Substitutions in a minibinder against a bacterial mRNA interferase

Target, mRNA interferase: MYKLNRGQLWLANLGTVQGCDDHIKRGIRPVVIVSNNRANKYSPVIHVVPVTTKVRRRRYLPTHVFLNGFHTPGLHSHSTATCEQVQAINTTDLIEYIGKLSRTQMLKISLALAVQFAIDTEGEV

Starting binder: QDDLIELLRELIEDLKYDAIVVEEMLEEAKKKLKKAKKSKGSKKKKKEEIEYYEDKIEYYKGDIEWLKIQMEIAKKLLKKLEKEQQ

Modelled complex:
């Protein structure tokens, strides 16, 4: 039984929604836990960022974080954390622990989340 | 303060390596675009493959640009913190 911590990479069931928009990441896929550890310990709900190898966009988003497959145990190829698609899930939607991101990777994800939520409008780069 | 300085050094090195990897992905996408333009398949499939790699090329260029901006910001902050430590 794993203690849930921010920065952990898990396989999770994000499910399907009737009439699902193909821009929203769904299905069984890797996710990064991004909620704080107090919430992770005491809440049945956590926040995660979906991870994908398939990004079909012409324009790069500053809310995307490249995850180097050579430096990310548990990922089989280079991937992208799509921070604009951060979502709440039940802890029961987590299937399997697959790894942990480095502190610099989590710093990049934290900054991308700040961009998404306009936490520092002067920090929009 | 020493922990923040070390974190910024690690971040700069990771950003450098990430940029190298994405640049390799960009060059591979450019290579595949050239191959797609020379393909003898259906006109529709050829057009779709060309657009796919054109989109990937533009996306990777943006990724590289963003990585370089982050490196520049991190280097400026590191330099400032190292001066304040003196």
């Amino acid at each position: 039984m794993y203690k849930l911590n921010r920065g952990q990479l898990w396989l999770a069931n994000l499910g399907t929604v009737q009439g699902c928009d193909d821009h929203i990441k769904r299905g069984i896929r890797p996710v990064v836990i991004v909620s704080n550890n107090r919430a992770n310990k005491y809440s049945p709900v956590i926040h995660v960022v979906p991870v994908t190898t398939k990004v079909r966009r012409r324009r790069y988003l500053p809310t995307h974080v490249f995850l180097n497959g050579f430096h990310t145990p548990g990922l089989h190829s280079h991937s992208t954390a799509t921070c604009e698609q951060v979502q709440a899930i039940n802890t029961t939607d987590l299937i399997e622990y697959i790894g942990k991101l480095s502190r610099t990777q989590m710093l990049k994800i934290s900054l991308a989340l700040a961009v998404q939520f306009a936490i520092d409008t002067e920090g929009e780069v | 303060q020493d922990d923040l300085i070390e974190l910024l050094r690690e971040l700069i090195e990771d950003l450098k390596y990430d940029a190298i990897v994405v640049e390799e992905m960009l060059e591979e996408a450019k290579k595949k675009l050239k191959k797609a333009k020379k393909s003898k398949g259906s006109k529709k499939k050829k057009k779709e493959e060309i657009e796919y790699y054109e989109d990937k090329i533009e996306y990777y260029k943006g990724d590289i640009e963003w990585l370089k901006i982050q490196m520049e910001i991190a280097k400026k902050l590191l330099k400032k913190l190292e001066k304040e430590q003196q």

All structures and binding effects here are model predictions, and experiments might show something different.

1. Problem: Give a verdict on E6Q, Y17Q and D63K together: is predicted binding tighter, looser or the same? Solution: About the same, so the starting binder remains the reference, the design to beat. Position 6 only grazes target Arg103 either way. In the first helix, Gln17 gives up the tyrosine's packing against target Asn68, Phe70 and His71. In the second, Lys63 keeps the aspartate's contact with target Tyr60, reaches Phe66 and hydrogen-bonds to the His64 backbone. Gains and losses may cancel.

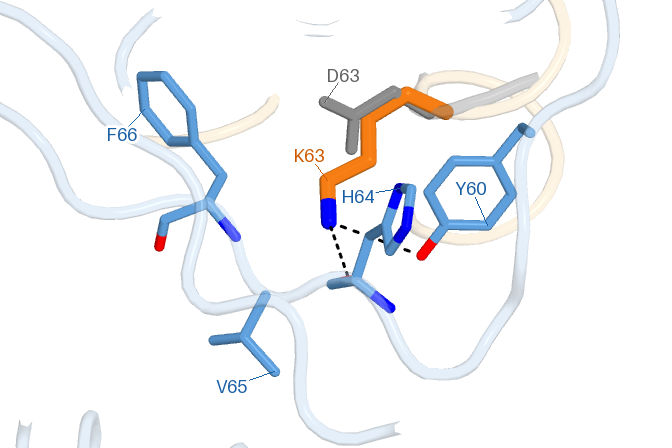
D63K beside target Tyr60, His64, Val65 and Phe66, with the old side chain gray, the new one orange and target residues blue. Each close-up shows one of several predicted models, with close polar atoms joined by dashes; the text goes by what most predictions agree on, which may be fewer bonds.

2. Problem: How does the D55N candidate compare with the reference in predicted affinity? Solution: It matches closely and is not kept. Asp55, in the second helix, forms a salt bridge with target loop residue Arg58. Asn55 still lies against that arginine and hydrogen-bonds to it, so a neutral polar partner appears sufficient.

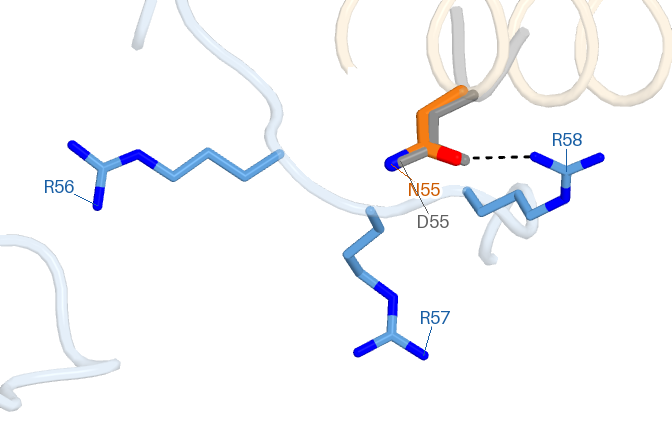
D55N with target Arg56, Arg57 and Arg58.

3. Problem: Does L7V make this binder stickier in the model? Solution: No, far less sticky, and leucine stays. Leu7, in the first helix, rests against Arg103 and Leu107 on a target helix. The shorter valine reaches only Arg103, and binder Asp3 loses its salt bridge to that arginine. Leucine's reach probably matters for covering this hydrophobic patch.

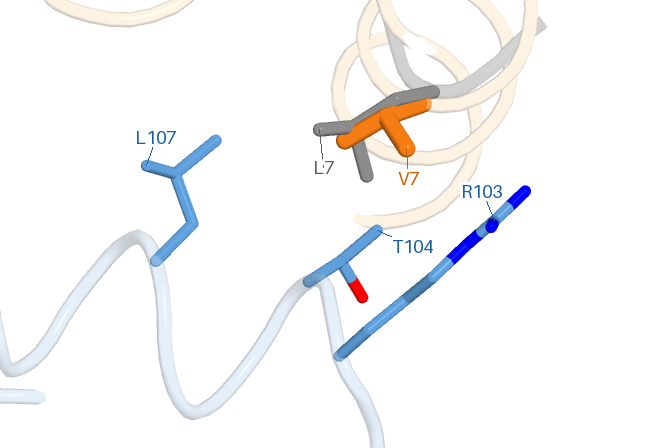
L7V with target Arg103, Thr104 and Leu107.

4. Problem: The claim is that D63M gives a better predicted binder than the reference. Agree or disagree? Solution: Agree, it is predicted to bind far better and becomes the reference. Asp63 touches target Tyr60, whereas Met63 spans both Tyr60 and Phe66. A flexible, nonpolar chain plausibly suits these aromatic rings better than a short, charged one. Lysine reaches both too, but it carries a charge and comes with other substitutions in candidate 1, which clouds the comparison.

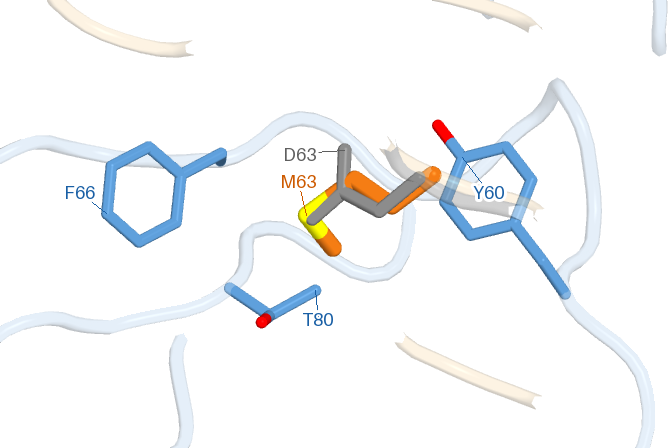
D63M with target Tyr60, Phe66 and Thr80.

5. Problem: Is the binder with Q70M expected to be weaker or stronger? Solution: Neither, so Gln70 stays. Neither side chain at this second-helix position makes lasting contact with the target. Added hydrophobicity seems to offer little without a surface to settle against.

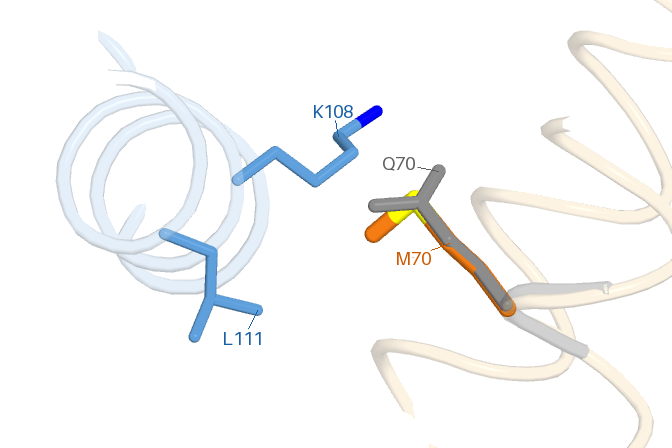
Q70M with target Lys108 and Leu111.

6. Problem: What is the verdict on K56Q: tighter, looser or unchanged in the model? Solution: Essentially unchanged, and Lys56 is retained. At this stage neither lysine nor glutamine here in the second helix engages the target steadily, which may be why removing the charge matters so little.

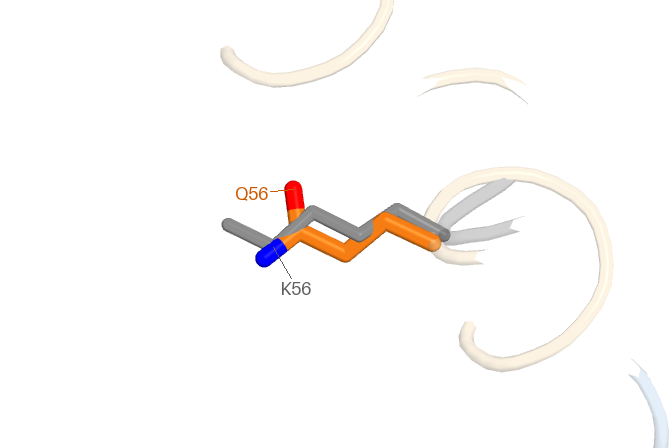
K56Q, with no target residue near enough to draw.

7. Problem: I would like to know how a candidate with E24Q, D55N and L77K compares with the reference in computed affinity. Solution: It outperforms the reference and replaces it, carrying all three forward. Position 24, in the first helix, has no stable target contact before or after. Asn55 again trades the salt bridge with target Arg58 for a hydrogen bond. Where Leu77 in the second helix holds nothing steadily, Lys77 hydrogen-bonds to the backbone of target Glu124 and lies against Val125. Binder Leu4 also gains Val125, while binder Lys56 and Tyr60 gain target Val55. The new grip on the target's tail is a plausible cause, especially as D55N alone changes little in candidate 2, but L77K is never tested separately.

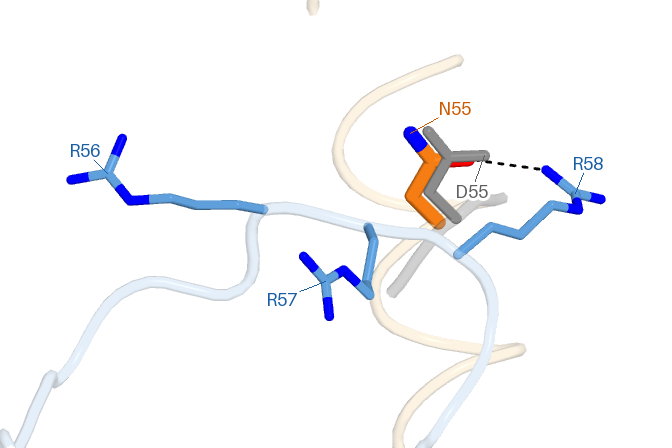
D55N with target Arg56, Arg57 and Arg58.

8. Problem: Is G62E predicted to make the binder stickier? Solution: No, less sticky, so glycine remains. Gly62, in the second helix, just brushes target Tyr60. Glu62 presses against that residue and hydrogen-bonds to its backbone, but binder Asn55 loses its hydrogen bond to target Arg58, Glu58 loses its contact with the same arginine, and Leu4 leaves target Val125. The added bulk may shift the fit enough to outweigh the local gain.

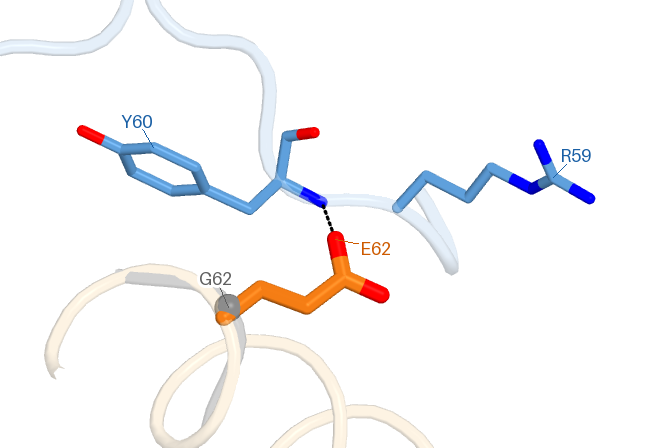
G62E with target Arg59 and Tyr60.

9. Problem: Someone claims that N55E improves on the reference's predicted binding. Do you agree? Solution: Disagree; it is about equal, and Asn55 stays. Asparagine engages only target Arg58, while the longer glutamate lies along Arg56, Arg57 and Arg58, forming a salt bridge with Arg56 and a hydrogen bond to the Arg57 backbone. Binder Glu58 gains a salt bridge to target Arg58, but binder Lys56 and Tyr60 release target Val55. This arginine-rich loop seems to accept several polar arrangements equally well.

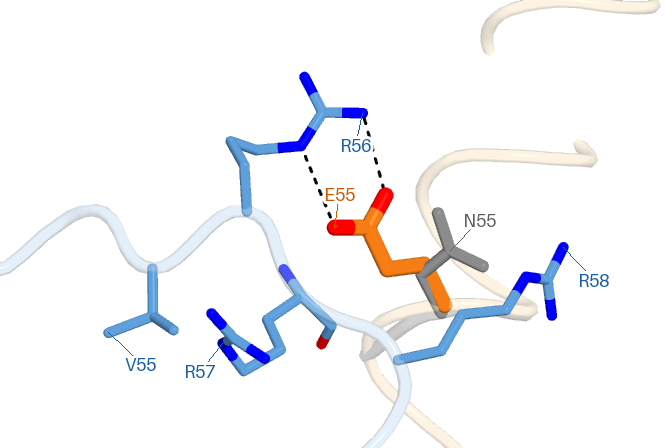
N55E with target Val55, Arg56, Arg57 and Arg58.

10. Problem: Weaker or stronger in the model: the binder with L7F? Solution: Weaker, and it is discarded. Phe7 keeps leucine's partners, target Arg103 and Leu107, and adds Thr104 and Val125. However, binder Asp3 loses its salt bridge to Arg103, Leu11 slips off target Lys108, and Lys56 leaves target Val55. Taken with the valine result, this suggests a site sized for leucine, where a ring disturbs its neighbours.

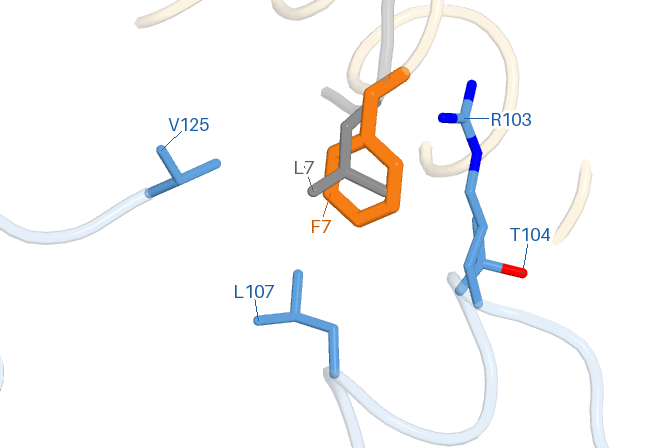
L7F with target Arg103, Thr104, Leu107 and Val125.

11. Problem: Give a verdict on Q85A: tighter, looser or the same computed binding? Solution: The same, near enough, so the reference stands. Position 85, at the end of the second helix, has no settled target contact as glutamine or alanine. Binder Leu4 loses touch with target Val125, apparently at little cost.

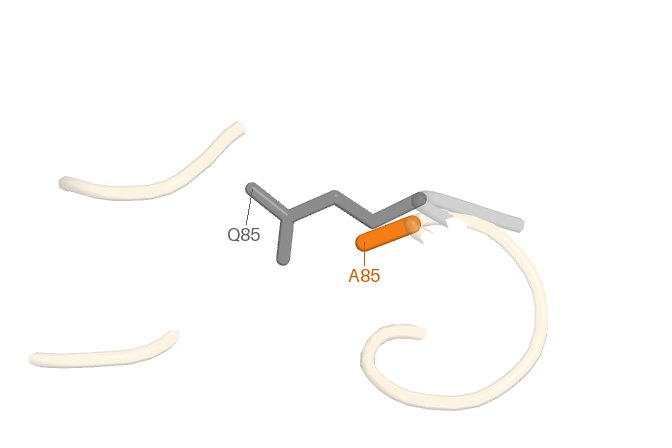
Q85A, with no target residue within drawing range.

12. Problem: Where does the E58Q candidate stand against the reference in expected affinity? Solution: It is a close match and is not adopted. Binder Glu58, in the second helix, leans on target Arg58 without a salt bridge, and the similarly shaped glutamine does likewise. The contact probably depends little on charge.

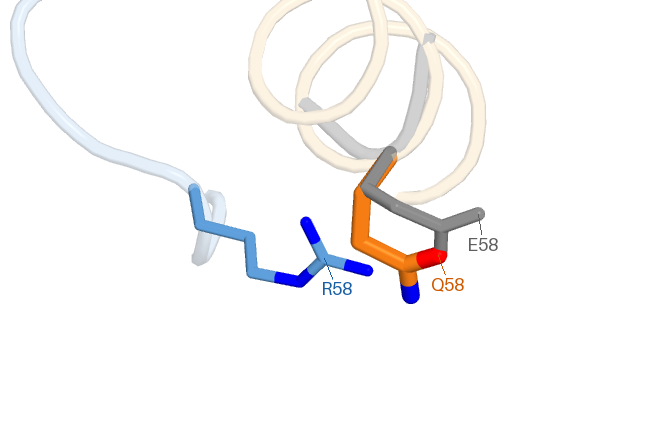
E58Q with target Arg58.

13. Problem: Do D18E, V21I and Y60R together make the modelled binder stickier? Solution: No, less sticky, and none is kept. In the first helix, Glu18 preserves the aspartate's contact with target Phe66 and salt bridge to Lys108. Ile21 keeps valine's contacts with target Phe66 and His78 but loses Phe70. In the second helix, replacing binder Tyr60 with arginine forfeits target Val55, which Lys56 also loses. Lost nonpolar packing, or added positive charge near the target's arginines, could be responsible, but no single substitution can be blamed.

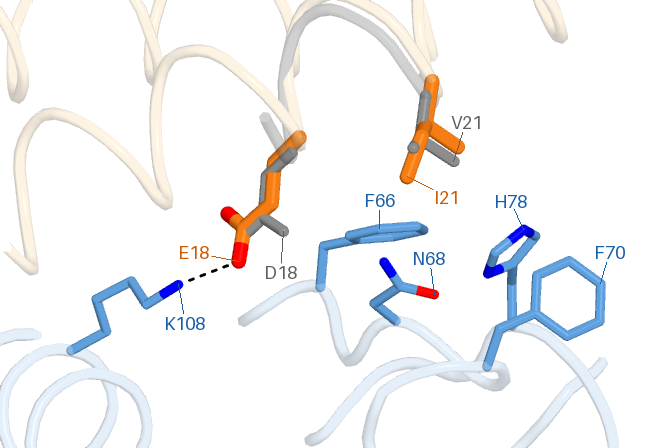
V21I and D18E with target Phe66, Asn68, Phe70, His78 and Lys108.

14. Problem: The M25L candidate is claimed to beat the reference in predicted binding. Agree or disagree? Solution: Disagree; the two are about equal, and Met25 remains. Methionine and leucine at this first-helix position both nestle against target Phe66 and His78. Either medium-sized hydrophobic side chain appears to cover these rings adequately.

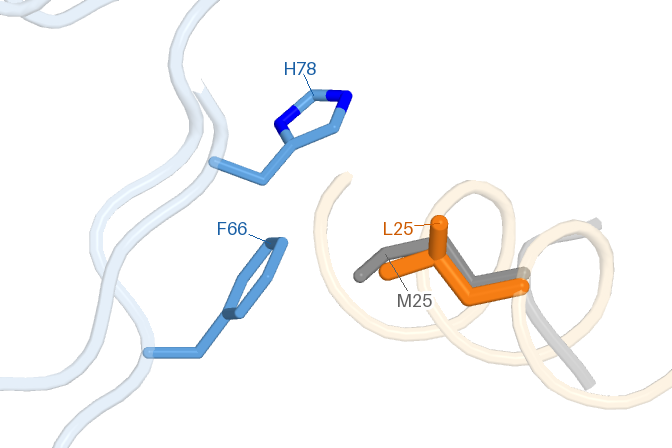
M25L with target Phe66 and His78.

15. Problem: Does the binder with L11E come out weaker or stronger in the prediction? Solution: Far weaker, so leucine stays. Leu11, in the first helix, sits against target Thr104 and Lys108. With glutamate, the model cannot place the binder reliably, so the new contacts are unknown. Although a nearby lysine might seem to invite an acid, leucine probably packs against its hydrocarbon stem, where burying a charge would be costly.

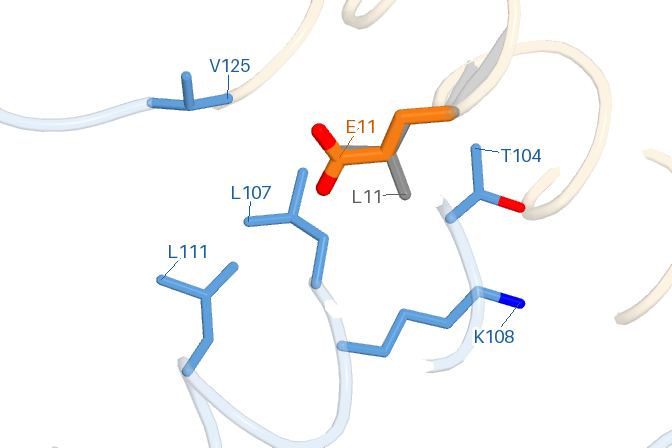
L11E, with the candidate overlaid on the earlier design's pose, beside target Thr104, Leu107, Lys108, Leu111 and Val125.

16. Problem: What is the verdict on E6Q alone: tighter, looser or the same in the model? Solution: About the same, leaving the reference in place. Glutamate and glutamine at this first-helix position both merely skim target Arg103, so the charge seems to contribute little.

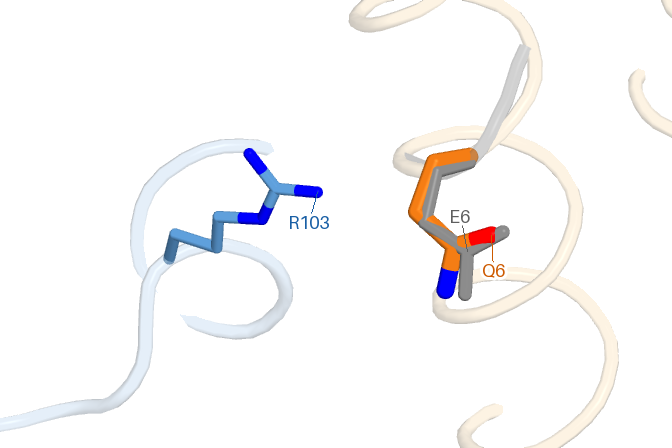
E6Q with target Arg103.

The best design overall is candidate 7, which carries E24Q, D55N, D63M and L77K. It is predicted to bind far better than the starting binder, with a confidently modelled interface.

Final binder: QDDLIELLRELIEDLKYDAIVVEQMLEEAKKKLKKAKKSKGSKKKKKEEIEYYENKIEYYKGMIEWLKIQMEIAKKKLKKLEKEQQ

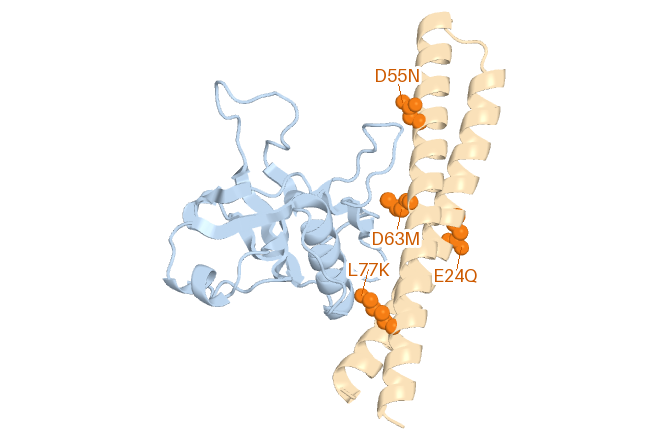
The whole final complex, with the target pale blue, the binder pale orange and side chains that differ from the start as orange spheres.

The predictions favor well-fitted hydrophobic side chains at the heart of this interface. Against the target helix bearing Arg103 to Lys108, they favor leucine at binder positions 7 and 11, flanked by Asp3, Glu10, Asp14 and Asp18 making salt bridges or hydrogen bonds. Against the target's aromatic residues, they favor methionine at 63, the clearest single gain, and accept methionine or leucine at 25. Binder Tyr17, Val21, Val22, Tyr59 and Trp66 complete that surface, though none is tested alone.

At the edges, the predictions allow aspartate, asparagine or glutamate at binder position 55, facing the arginine loop. Lys77 against the target's tail and binder Tyr60 against target Val55 look worth keeping, on evidence from combined substitutions only. They disfavor shrinking or enlarging Leu7, putting an acid at 11, and replacing Gly62 with glutamate. Extra contacts bring no predicted benefit here when they come at the expense of those already in place.